Q: The target is UPF0235 protein A2544_00525, from the bacterial candidate phyla, and the binder is a nanobody.

Target sequence: MKVFVKAKPNAKENKIIPPPLRLVPENEEWYTVSVKEPPIESRANEAITKLLAEHFKVSRSQVRLISGATSKRKVFEIRK

Starting nanobody: DVQLVESGGGLVQAGGSLRLSCAASGFSFILDKGYWGRQAPGKGREWVSGIHYDGSYTAYASSVKGRFTISRDNAKNTLYLQMNNLKPEDTALYYCARTVTAGGPRIDFYWGQGTQVTVSS

Predicted structure:
């Protein structure tokens, strides 16, 4: 499963906010993921990986960044 | 391939209850959001209810709020719709939809075939 993330590094808290649940689906939706870690290479990305694994109740090895390593707009993949 | 199969439809008298199920099969992977929709003959498609992956939020159309309850069992990859106090205007083909991505630039739904619900007066 692909997970589309808007990253917020240097945040006050580690937090994941799912996109709003709408009765009429919108075109574009993003999970907002705030992490305390700075936007320095792998630090923020590793923190986001941890939060995604916890949210979706999978192991960290099942979560891989596939796009946007240096971007606030990232795509992760959850593998079985 | 992911397959969505609805069940639990039928003929019921007004004031009655039905429980719809939507079983996902084909693979073990995470299905994010779940929705129920319906379409009556000669009418446009109407979204009925939605639920997040973790069940933290649910949403309902105003016409069914207080009467219908959406739920999910992630261990069984199954989505439910409990329908109480059914009315003739609830008569429709009911179908589930699931998203196979968590977010994205374009929402792609996988749809079930639907199960007919007919409410007689």
């Amino acid at each position: 499963m692909k997970v589309f993330v808007k990253a917020k590094p240097n945040a006050k808290e580690n937090k994941i906010i799912p996109p709003p649940l709408r009765l009429v689906p919108e075109n574009e939706e993003w999970y907002t993921v705030s992490v305390k870690e700075p936007p320095i290479e792998s630090r923020a990305n590793e923190a986001i990986t941890k939060l995604l694994a916890e949210h979706f109740k999978v192991s960290r090895s099942q979560v891989r960044l596939i796009s946007g390593a240096t971007s606030k707009r990232k795509v992760f993949e959850i593998r079985k | 391939d992911v397959q969505l199969v609805e069940s639990g439809g039928g003929l019921v008298q007004a004031g009655g209850s039905l429980r719809l199920s939507c079983a996902a099969s084909g693979f073990s992977f995470i299905l994010d959001k779940g929705y129920w929709g319906r379409q009556a003959p000669g009418k446009g498609r109407e979204w009925v209810s939605g639920i997040h992956y973790d069940g933290s939020y649910t949403a309902y159309a105003s016409s069914v709020k207080g009467r219908f309850t959406i739920s999910r069992d992630n261990a069984k990859n199954t989505l439910y719709l409990q329908m109480n106090n059914l009315k003739p205007e609830d008569t429709a083909l009911y179908y589930c939809a699931r998203t196979v991505t968590a977010g994205g630039p374009r929402i792609d739904f996988y749809w079930g075939q639907g199960t007919q619900v007919t409410v007689s007066s």

Where do they meet?

A: At the target's strand residues Met1 to Phe4 and Tyr31, its loop from Leu21 to Trp30, and its helix residue Phe56. All structures and outcomes here are computed predictions, not measurements. Numbering runs sequentially along each chain, and residues are the nanobody's unless assigned to the target. Each round is compared with the best design so far, the reference.

Q: How do leucine in place of Gly50, valine in place of Thr58 and tyrosine in place of Arg106 affect recognition of the target?

A: Predicted recognition suffers greatly. In CDR2, Gly50 and Thr58 only graze target Leu21, while Arg106 in CDR3 has no steady partner. The variant cannot be placed reliably, and these sparse contacts do not explain why.

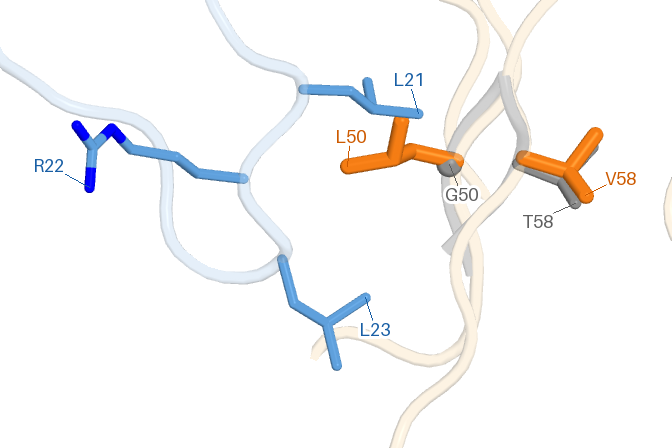
Leu50 and Val58 are overlaid on the reference pose by target Leu21, Arg22 and Leu23, with old side chains gray, new ones orange and target residues blue. The close-ups each come from a single predicted structure, whose polar contacts are dashed; the text goes by what most predictions agree on, which may be fewer bonds.

Q: How would you describe the impact of glycine in place of Tyr53 and arginine in place of Tyr57?

A: Positive, the predictions say, so this CDR2 pair becomes the reference. Position 53 gives up packing and a hydrogen bond with target Phe56, and position 57 loosens against target Leu21. Elsewhere, Lys33 gains a hydrogen bond to target Pro20's backbone and Tyr35 meets target Pro25. These gains may compensate, but neither mutation can be credited alone.

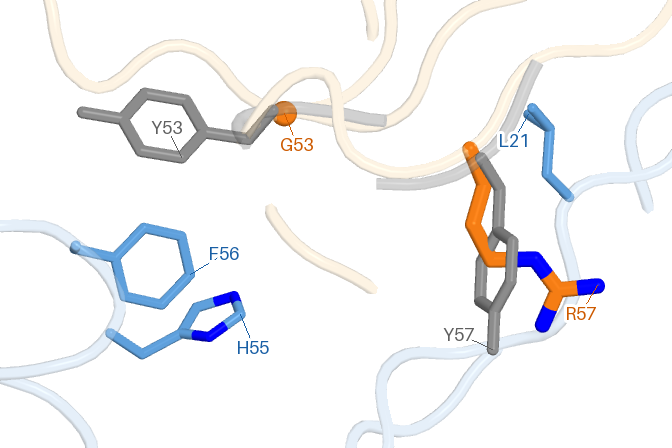
Gly53 and Arg57 appear with target Leu21, His55 and Phe56.

Q: Does asparagine in place of Ile107 raise, lower or preserve binding?

A: It lowers predicted binding sharply, leaving no dependable pose. Ile107 in CDR3 rests against target Glu29 and makes a backbone hydrogen bond with target Asn27. A polar amide probably replaces that hydrocarbon packing poorly.

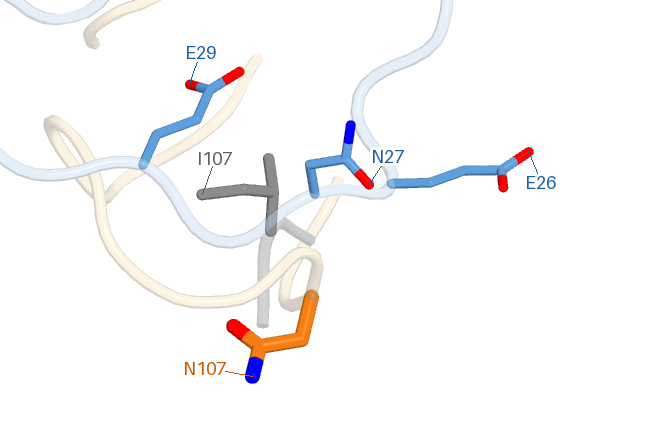
Asn107 appears with target Glu26, Asn27 and Glu29.

Q: What does glycine in place of Ile107 do to recognition?

A: Modelled recognition suffers badly, again without a clear pose. Glycine could still make the backbone bond, but it removes the side chain and adds flexibility. Both replacements suggest that isoleucine's branched bulk steadies this stretch.

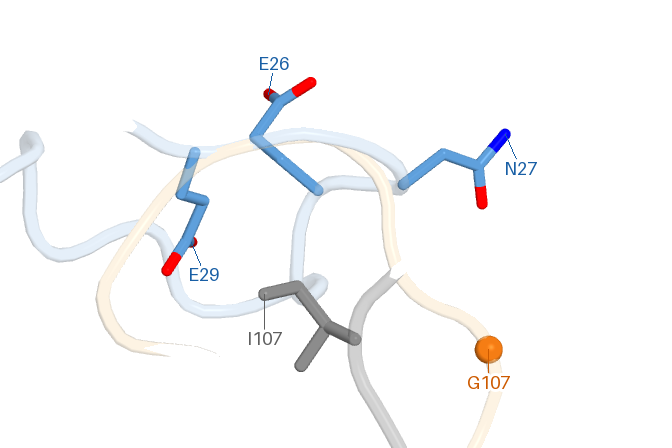
Gly107 is overlaid on the reference pose by target Glu26, Asn27 and Glu29.

Q: What is the impact of valine in place of Ala102?

A: Strongly negative, most likely, with no trustworthy placement. Ala102 in CDR3 pairs its backbone with target Lys2 and Phe4 while nestling among target Met1, Val3, Tyr31 and Phe56. Two extra methyl groups may force those backbones apart.

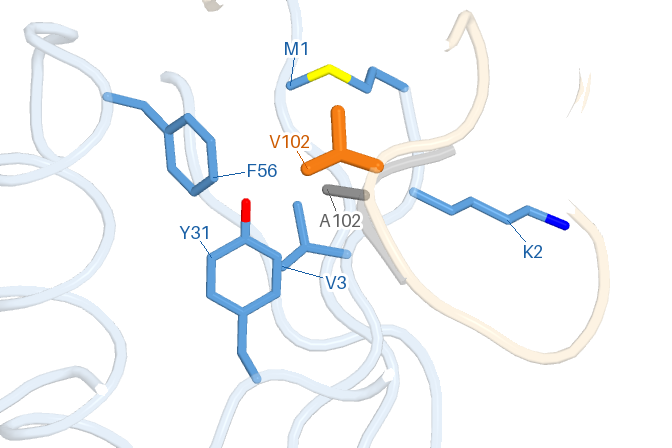
Val102 appears with target Met1, Lys2, Val3, Tyr31 and Phe56.

Q: Do leucine in place of Tyr35, tyrosine in place of Ile51 and glutamine in place of Ala102 raise, lower or preserve binding?

A: They lower expected binding greatly, and the pose is unresolved. Leucine cannot reproduce the hydrogen bond from Tyr35 in CDR1 to target Arg22's backbone, and glutamine may crowd position 102. Ile51 merely brushes target Leu21. The blame cannot be apportioned.

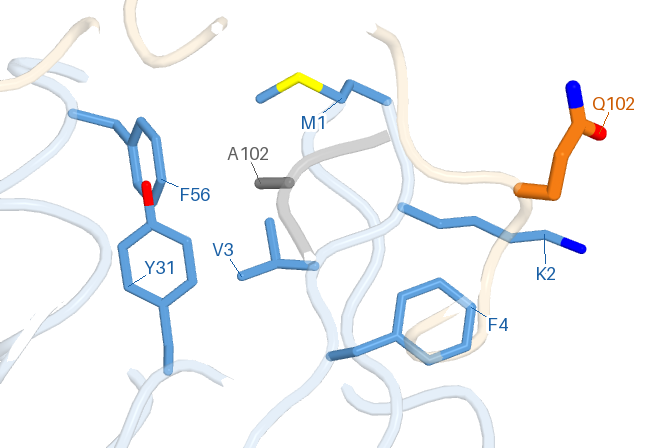
Gln102 is overlaid on the reference pose by target Met1 to Phe4, Tyr31 and Phe56.

Q: How does recognition respond to phenylalanine in place of Leu31, proline in place of Thr101 and alanine in place of Gly103?

A: It is predicted to suffer, and the pose shifts. Phe31 in CDR1 reaches target Lys80, but Pro101 loses threonine's packing against target Lys2 and Phe4, and Ala103 holds no steady contact. Restricting the CDR3 backbone may cost more than the new contacts supply.

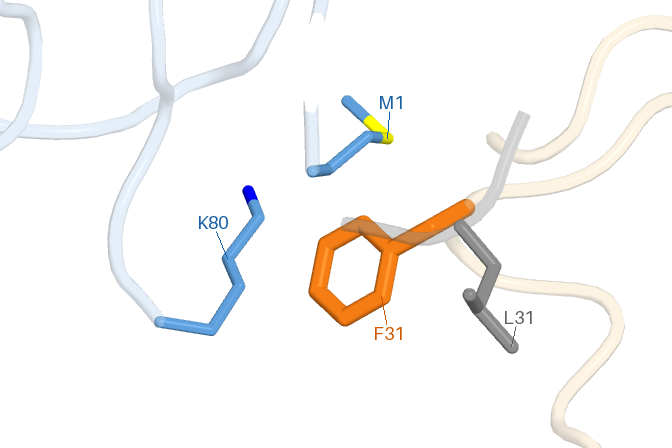
Phe31 appears with target Met1 and Lys80.

Q: How would you rate phenylalanine in place of Gly50, tyrosine in place of Arg106 and isoleucine in place of Phe109?

A: Very negative, by prediction, with no reliable pose. Gly50 and Arg106 touch the target only lightly, whereas Phe109 lies against target Pro25. Aromatic rings pack well on proline, so losing this one may matter, though the two new rings could also be responsible.

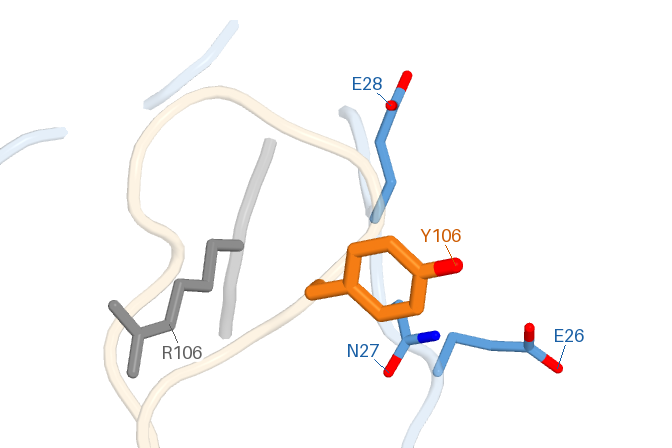
Tyr106 is overlaid on the reference pose by target Glu26, Asn27 and Glu28.

Q: Is binding raised, lowered or preserved by alanine in place of Asp32, isoleucine in place of Gly50 and asparagine in place of His52?

A: Predicted binding is raised, and all three enter the reference. Ile50 packs against target Leu21, Arg22 and Leu23, where glycine offers little. Position 32 trades a hydrogen bond with target Tyr31 for contact with target Met1, while position 52 leaves target Pro18. Covering the two leucines plausibly helps, though that effect is not isolated.

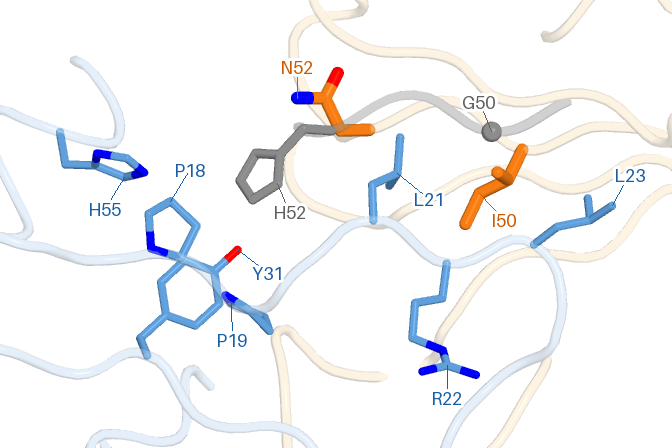
Ile50 and Asn52 appear with target residues including Pro18, Leu21, Arg22 and Leu23.

Q: What happens to recognition with asparagine in place of Phe27 and leucine in place of Gly103?

A: Computed recognition suffers severely, and no pose is convincing. Phe27 in CDR1 gives target Met1 a hydrophobic partner, which asparagine would replace poorly. Gly103 skims target Phe4, Glu29 and Tyr31, where leucine may not fit.

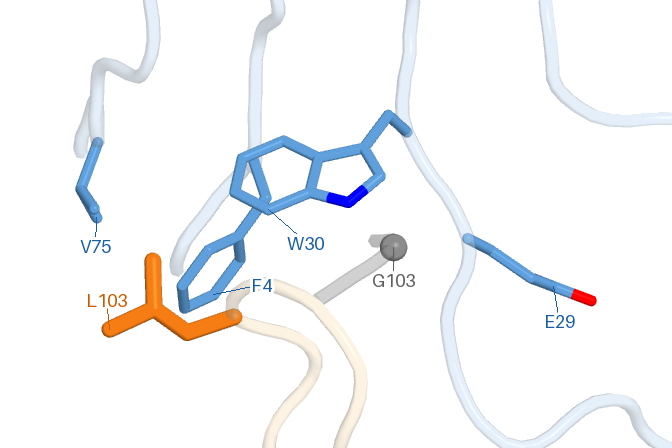
Leu103 is overlaid on the reference pose by target Phe4, Glu29, Trp30 and Val75.

Q: What impact does histidine in place of Gly104 have?

A: A large negative one, most likely, leaving the placement uncertain. Gly104 forms a backbone hydrogen bond with target Glu29. A ring here may crowd the pairing or disfavor a backbone shape that glycine adopts easily.

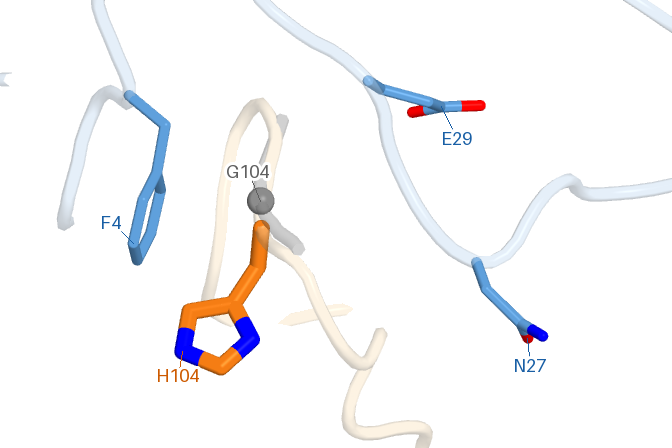
His104 appears with target Phe4, Asn27 and Glu29.

Q: Does binding rise, fall or hold with histidine in place of Lys33 and arginine in place of both Gly104 and Pro105?

A: It is predicted to fall steeply, with no credible pose. Lys33 forms a salt bridge with target Glu29, which mostly neutral histidine is unlikely to keep. The arginines may disturb Gly104's backbone bond and the packing of Pro105 on target Phe4.

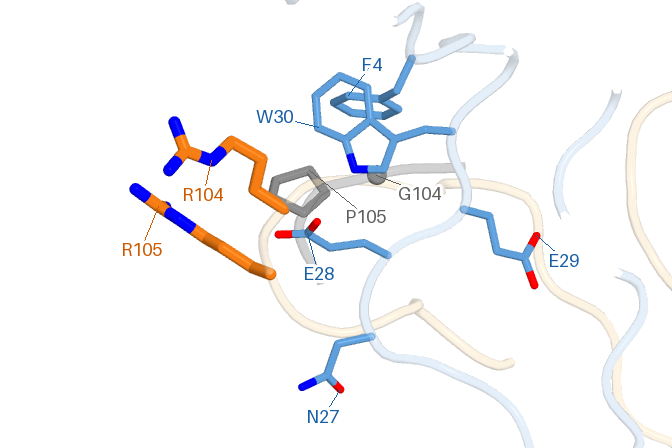
Arg104 and Arg105 appear with target Phe4 and Asn27 to Trp30.

Q: How does valine in place of Ile50 affect recognition?

A: Predicted recognition improves, making this the reference. Valine keeps contact with target Leu21 and Leu23 but drops target Arg22. The shorter branch may fit more comfortably, though the contacts alone do not explain the gain.

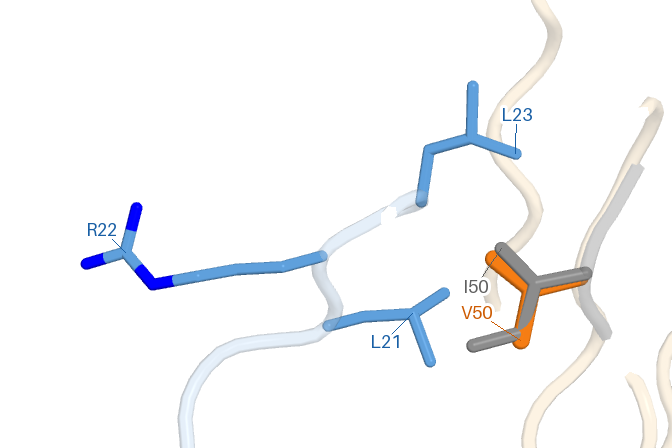
Val50 appears with target Leu21, Arg22 and Leu23.

Q: How would you describe the effect of glycine in place of Val50, alanine in place of Gly103 and valine in place of Ile107?

A: Heavily negative in the predictions, without a settled pose. The mutations remove the side chain covering target Leu21 and Leu23, add a methyl near target Phe4 and shorten the group resting on target Glu29. Any of these could contribute.

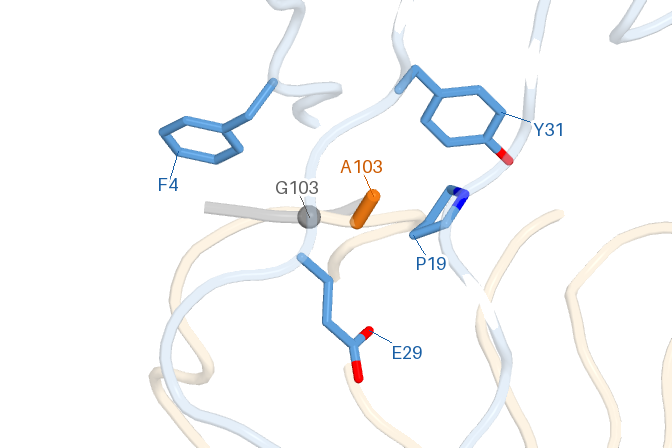
Ala103 appears with target Phe4, Pro19, Glu29 and Tyr31.

Q: Does phenylalanine in place of Gly103 raise, lower or preserve binding?

A: It lowers modelled binding greatly. The ring does pack against target Phe4, but Ala102 loses its backbone bond to target Lys2 and its contact with target Val3, and Thr101 comes off target Lys2. The added bulk seems to lever CDR3 away from the strand.

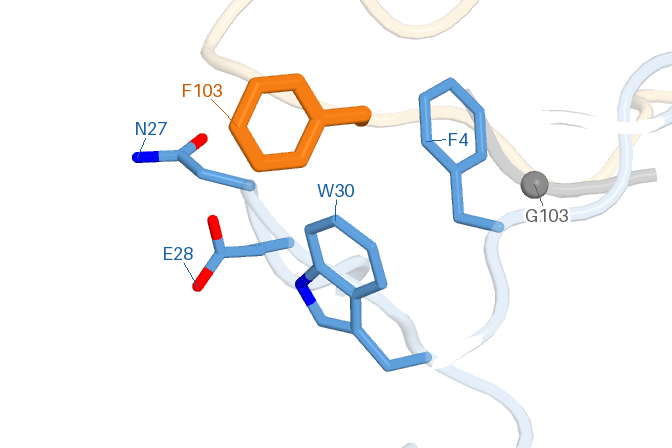
Phe103 appears with target Phe4, Asn27, Glu28 and Trp30, with the reference overlaid on the new pose.

Q: What do phenylalanine in place of Ile51 and leucine in place of Arg57 mean for recognition?

A: It is expected to suffer, so the reference stands. Before and after, position 51 grazes target Leu21 and position 57 packs against it. Pro105 loses contact with target Trp30, but the local contacts offer no clear cause.

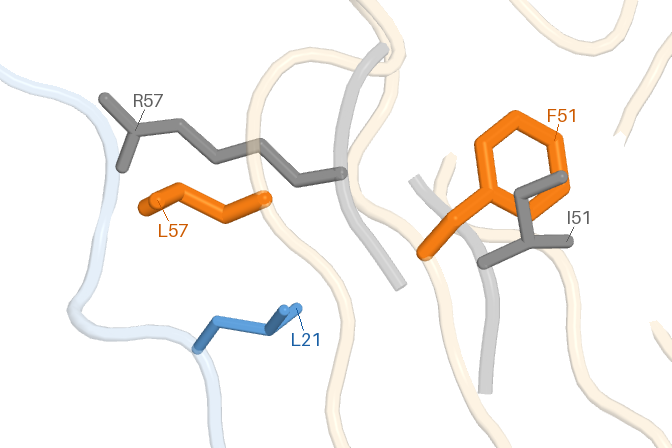
Phe51 and Leu57 appear with target Leu21.

Q: Which design ranks highest overall?

A: The one carrying Ala32, Val50, Asn52, Gly53 and Arg57. It is predicted to be far better than the start, with moderate confidence in its interface.

Its sequence: DVQLVESGGGLVQAGGSLRLSCAASGFSFILAKGYWGRQAPGKGREWVSVINGDGSRTAYASSVKGRFTISRDNAKNTLYLQMNNLKPEDTALYYCARTVTAGGPRIDFYWGQGTQVTVSS

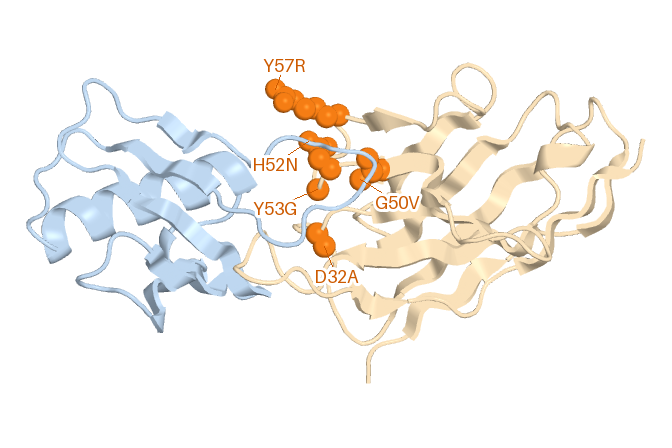
The final complex shows the target in pale blue and the nanobody in pale orange, with side chains that differ from the start as orange spheres.

Q: What does this target want from a binder?

A: The predictions favor a CDR3 that pairs its backbone with the target: small Ala102 against target Lys2 and Phe4, glycines at 103 and 104, and Ile107 beside target Asn27 and Glu29. Thr101 and Pro105 flank target Phe4.

They also favor a compact hydrophobic side chain at 50 against target Leu21 and Leu23, with valine ahead of isoleucine. Positive Lys33 opposite target Glu29, Phe27 on target Met1, and aromatic Tyr35 and Phe109 on target Pro25 look worth keeping, though that evidence comes from combined mutations. They disfavor larger side chains at 102 to 104, even one that adds a contact, and asparagine or glycine at 107.